A tyrosine sat on a loop at one side of the site, its broad ring available to whatever lay alongside. It belonged to the UPF0102 protein Csac_2148 from Caldicellulosiruptor saccharolyticus, our target for a 64-residue minibinder. Every structure and binding effect I'll describe came from computation, with nothing measured.

Here is the target: MNKRELGNSGEEKAVEFLKKMGYEILHRNFRCKLGEVDIIAKEGNTIVFVEVKTRRSLKFGYPSEAITMTKQRHLKRVAEYFVQRQKAKNCMYRFDVVEVYMNVKNEVLDINLIKNAF

And here is the starting binder: MPERIIPRRLIASPDPKTGRLRYKLYAEDENGEVRRLIIPRSAVPAVLRQLPPEAAARFRRQLQ

That tyrosine was the target's Y62, near strands carrying E99, D110, N112 and I114. Every mutation was made in the binder, and each round was compared with the current lead, initially the starting design.

Round one was R9S+Y26A. On the binder's first strand, R9 formed a salt bridge with target E99; on its second, Y26 hydrogen-bonded to target N112. Binding was predicted to hold, so the lead stayed. The alanine settled against target P63, which the serine only grazed. Apparently both polar links could be spared in this combination.

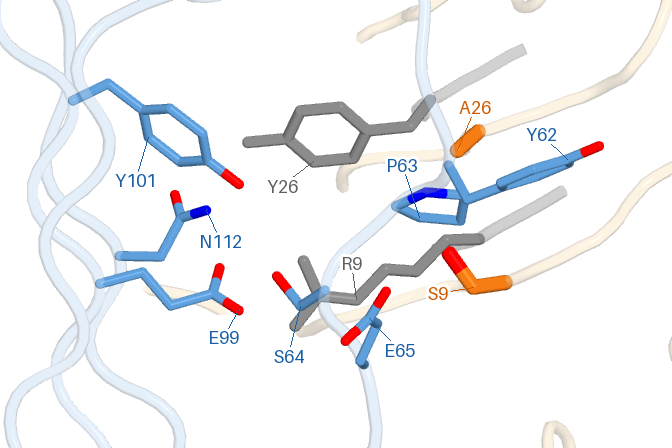
R9S+Y26A near target Y62, P63, E99 and N112, with old side chains gray, new ones orange and target residues blue. Throughout, dashed lines are the polar contacts of just the one model drawn; the text counts only contacts that most of the models share.

Next came Q62Y, in the binder's second helix, where the glutamine rested on target I114. If I had to sum up the prediction in a word, it'd be neutral. The tyrosine reached target A117 as well, but binder I11 lost I114, perhaps an even trade. The mutation wasn't kept.

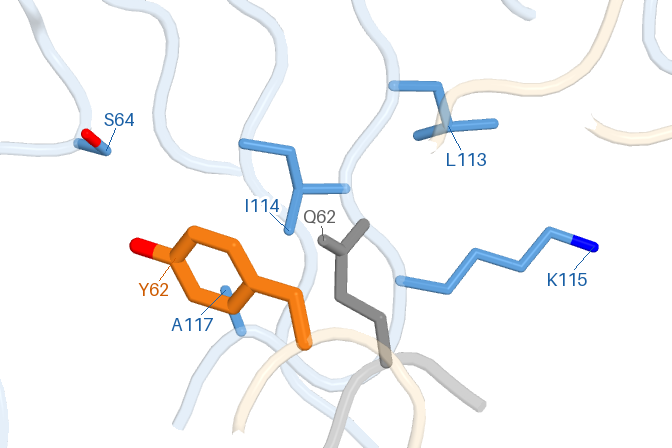
Q62Y beside target I114 and A117.

R36M replaced a third-strand arginine that lay against target L58 and paired with target D110. The model expected binding to hold, and the lead was unchanged. Methionine only brushed those residues. Binder K24 also paired with D110, which may have made the arginine's charge dispensable.

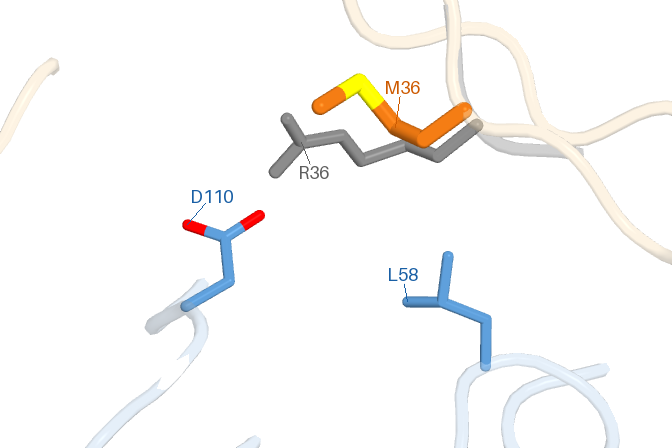
R36M with target L58 and D110.

In R9H+S13V, both on the first strand, the arginine had bridged to target E99, while the serine touched target N112 and hydrogen-bonded to the backbone of L113. According to the prediction, this made the binder far worse at holding the target. No reliable pose emerged. Histidine is shorter and mostly uncharged, and valine lacks a hydroxyl, so either could have contributed.

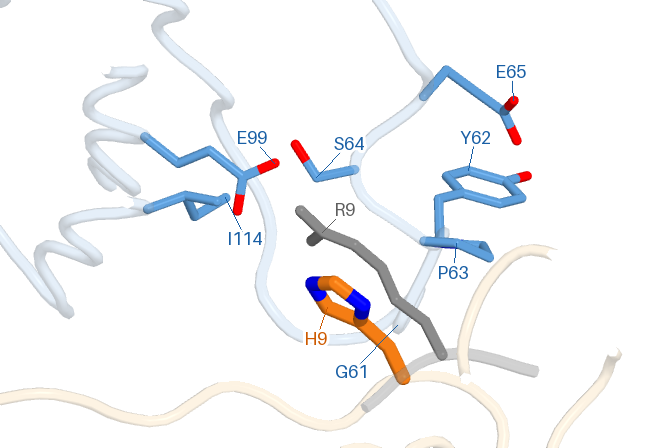
R9H near target Y62, P63 and E99.

Y26F+E28G changed the second strand, where Y26 hydrogen-bonded to target N112 and E28 skimmed target Y62. Predicted binding improved, and this became the current lead. The phenylalanine only brushed those two residues, and the glycine had no lasting contact. Removing a charged side chain beside the target's ring may have helped, but the contacts offered no clear explanation.

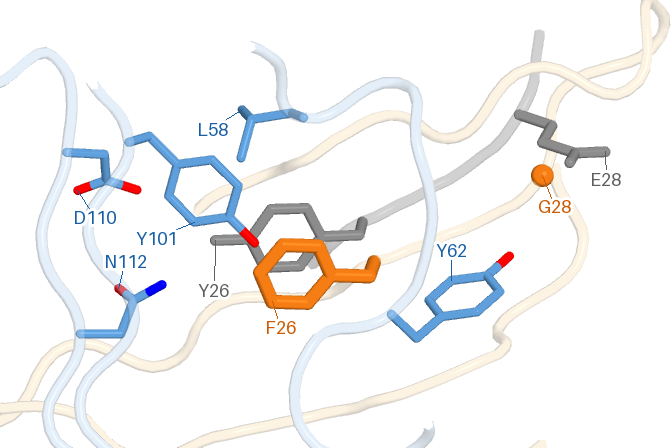
Y26F+E28G with target Y62, D110 and N112.

R8I+R9I replaced neighboring arginines. Both leaned on target Y62, and R9 also met target P63 and E99. In a word, the forecast was worse, and by a long way. The model couldn't place the binder with confidence. Short, branched isoleucines presumably couldn't reproduce the arginines' reach or charge.

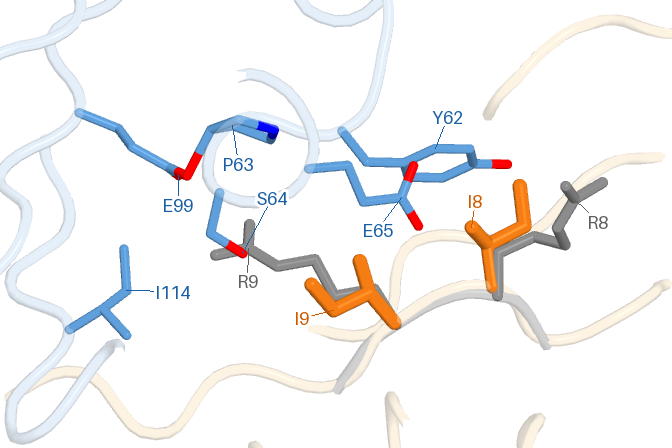
R8I+R9I overlaid on the lead's pose, near target Y62, P63 and E99.

Then came I11L, at a first-strand isoleucine nestled against target N112 and I114. The model expected binding to fall. Leucine touched the same residues, so the contacts didn't explain it, though isoleucine's branching near the backbone generally suits a strand better.

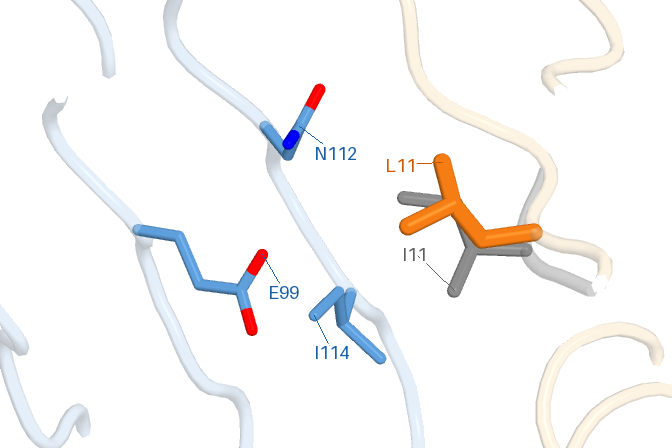
I11L against target N112 and I114.

F26L+A27Y altered two second-strand residues: F26 lightly touched target Y62 and N112, and A27 had no consistent partner. The prediction made this binder worse at holding the target. Neither replacement engaged it, although binder R58 picked up target A66. Losing the ring at 26 or adding bulk at 27 might have unsettled the sheet.

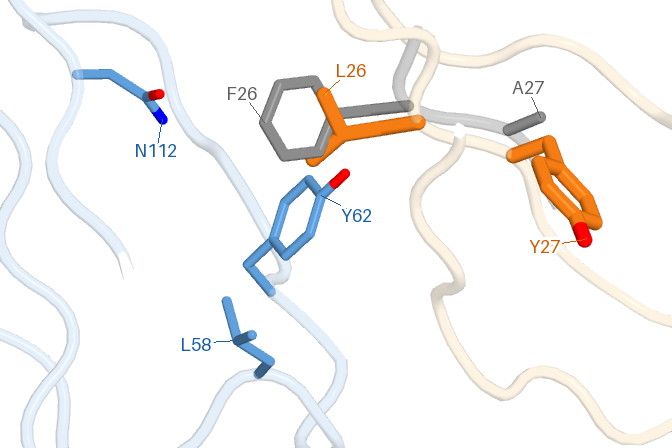
F26L+A27Y near target L58, Y62 and N112.

R36I+R61K took on the arginine paired with target D110 and a second-helix arginine that lay against target N116 and F118, with a backbone hydrogen bond to N116. Predicted binding worsened sharply, leaving no trustworthy pose. Methionine had been tolerated at 36, so I'd suspect isoleucine's shape or the loss of R61's flat guanidinium group, without being able to choose.

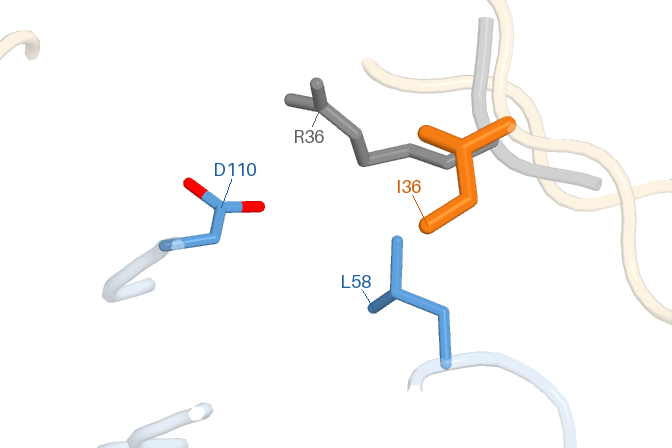
R36I overlaid on the lead's pose, beside target L58 and D110.

R9H was then tried alone, replacing the arginine that spanned target Y62, P63 and E99. My summary of the prediction would be much worse. Histidine kept Y62 and P63 and touched target E65, but the salt bridge vanished, and binder R61 left target F118. This mutation could by itself have accounted for its earlier result with S13V.

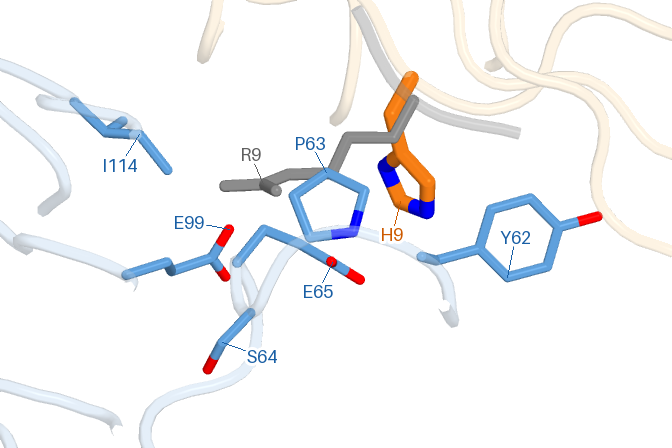
R9H with target Y62, P63, E65 and E99.

R9Y put a larger ring in place of that same arginine and its link to target E99. Here the model expected binding to fall. Tyrosine lay on target Y62 and P63 without the salt bridge, and new hydrogen bonds elsewhere didn't make up the difference. Since serine had been tolerated alongside Y26A, an awkward ring may have mattered as well as the missing charge.

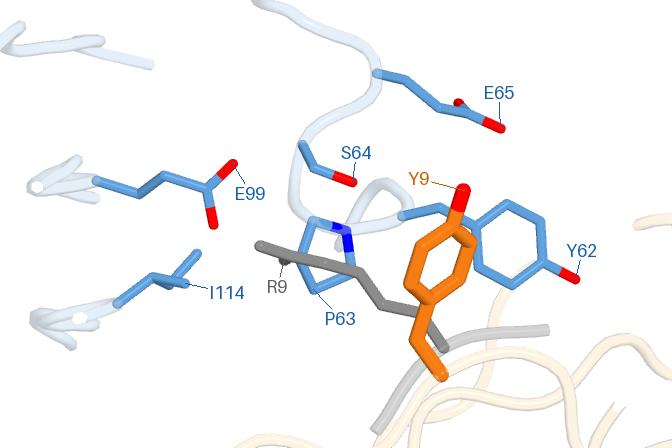
R9Y with target Y62, P63 and E99.

R9F+R58K again removed the arginine facing target Y62, P63 and E99, along with a second-helix arginine that had no stable contact. The binder was predicted to be far worse at holding the target, with no dependable pose. That fitted the other rings at position 9, although R58K was never tested separately.

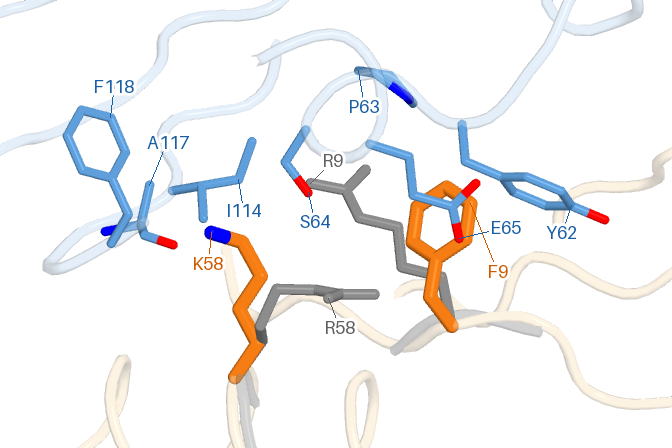
R9F+R58K overlaid on the lead's pose, near target Y62, P63 and F118.

R8Q+R9M exchanged both arginines on target Y62, including E99's partner, for flexible, neutral side chains. Computed binding worsened greatly, and again the binder's placement was uncertain. Flexibility evidently wasn't enough, perhaps because two positive charges had gone together.

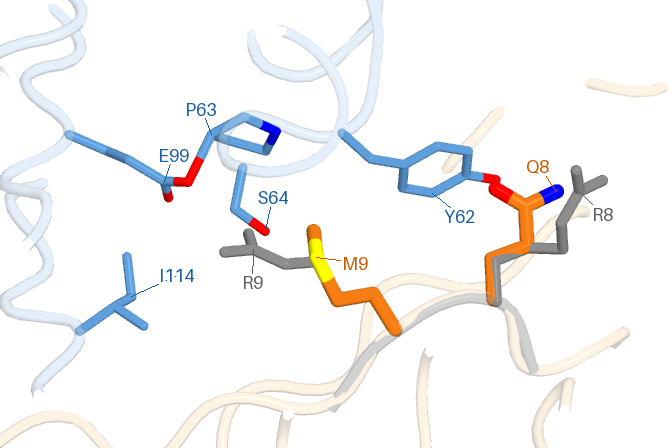
R8Q+R9M overlaid on the lead's pose, near target Y62, P63 and E99.

P16F moved us to a binder loop, where the proline touched F17 on a target helix. If I had to give the prediction one word, it'd be better, and this became the current lead. Phenylalanine kept F17 and extended across target V108, L109, D110 and I111. It probably buried a largely hydrophobic patch beyond proline's reach. The gain came even though binder R9's salt bridge dropped out of this model.

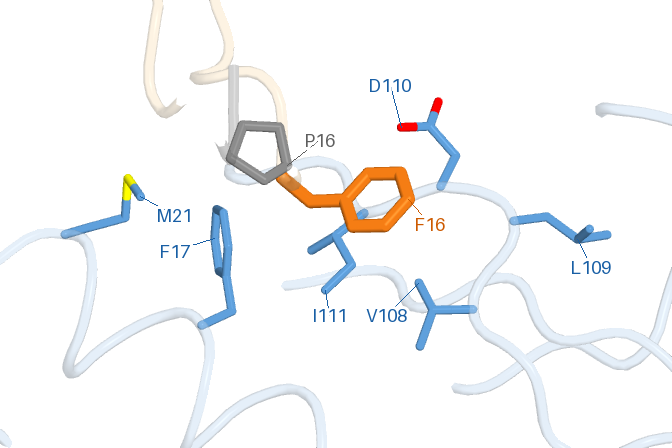
P16F among target F17, V108, L109, D110 and I111.

In R8L+V34H, the arginine had rested on target Y62, and the third-strand valine on target F60, G61 and Y62. The model expected binding to hold, so neither was adopted. Leucine lost contact and histidine only skimmed the loop, while binder R9 regained target E99 and binder R61 regained target F118. Those changes may have canceled out.

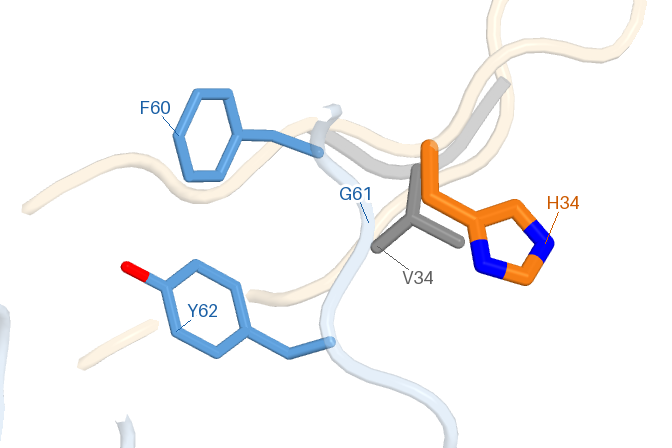
V34H beside target F60, G61 and Y62.

A12M+V34H combined a first-strand position that just reached target L113 with that same valine on the target's F60 to Y62 loop. According to the prediction, the binder became better at holding the target, and it took over as the current lead. Methionine still hardly met L113, but histidine lay against G61 and Y62 and hydrogen-bonded to G61's backbone. Binder R9's salt bridge returned too. A polar ring plausibly suited that exposed backbone, but V34H had brought no gain with R8L, so the credit belonged to the pair.

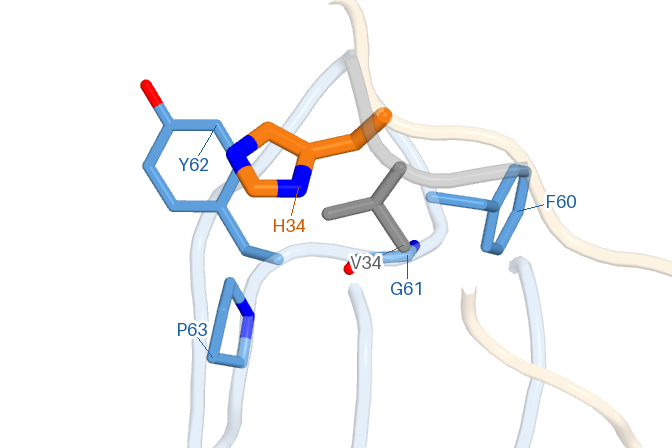
V34H with target F60, G61, Y62 and P63.

R35N+Q62M changed a third-strand arginine with no regular partner and the glutamine on target I114. Predicted binding worsened. Asparagine stayed clear of the target and methionine kept I114, but binder H34 lost its hydrogen bond to target G61. Perhaps changing its neighbor disturbed it, though the two mutations weren't separated.

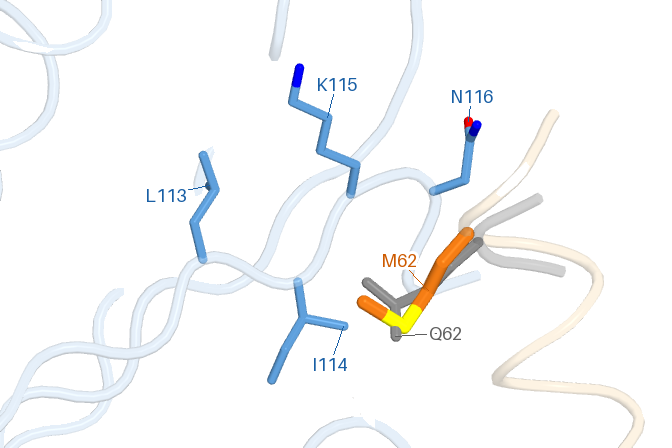
Q62M near target I114 and N116.

F26Y restored the hydroxyl to a ring that was only grazing target N112. In a word, the prediction was neutral, and the lead stood. The hydrogen bond to N112 came back, perhaps only repaying the cost of shedding water. This hinted that E28G had driven the earlier gain, although the background had since changed.

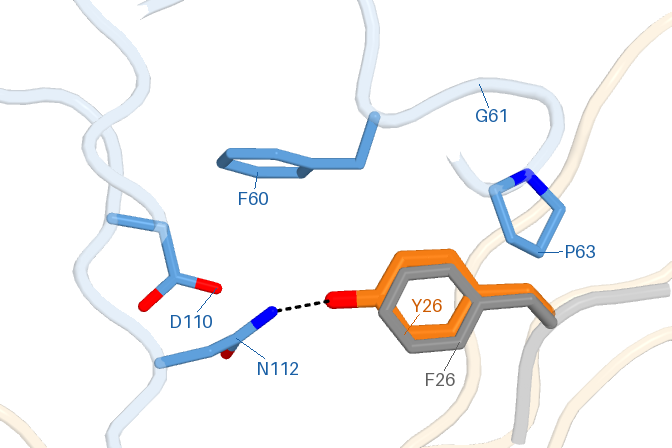
F26Y near target D110 and N112.

I11T+R36M replaced the isoleucine on target N112 and I114 and the arginine on target F60 and D110. The model expected binding to fall. Threonine kept I114 and hydrogen-bonded to N112, but binder K24 lost its own bond to that asparagine, and methionine scarcely reached D110. R36M alone had been neutral in the starting design, so I'd lean toward the smaller, more polar threonine as the cause.

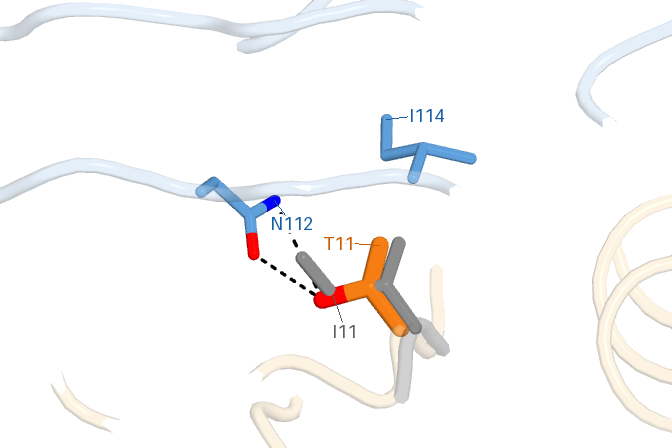
I11T with target N112 and I114.

The best design overall therefore carried A12M+P16F+Y26F+E28G+V34H. It was predicted to bind far better than the start, with a confidently modelled interface.

Here is its sequence: MPERIIPRRLIMSPDFKTGRLRYKLFAGDENGEHRRLIIPRSAVPAVLRQLPPEAAARFRRQLQ

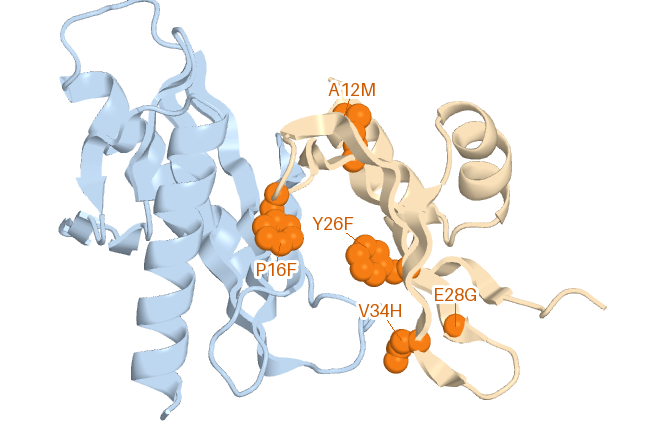
The final complex, with the target pale blue, the binder pale orange and side chains differing from the start as orange spheres.

So what did this target want? The predictions favored a large hydrophobic ring at binder position 16, covering target F17 and V108 through I111, the one gain traced to a single mutation. They favored arginine at 9, facing target E99, and isoleucine at 11, against target N112 and I114. Histidine at 34 suited the target's G61 backbone when accompanied by M12, and position 26 accepted phenylalanine or tyrosine with glycine at 28.

Around these, the modelled interface kept binder S13 and P14 at target L113, K24 and R36 at target D110, R61 at target N116 and F118, and Q62 at target I114, though several were never varied alone. The predictions argued against rings at 9, against making both 8 and 9 neutral, and against even a modest swap at 11. They also gave no reason to assume that an added hydrogen bond would bring a gain by itself.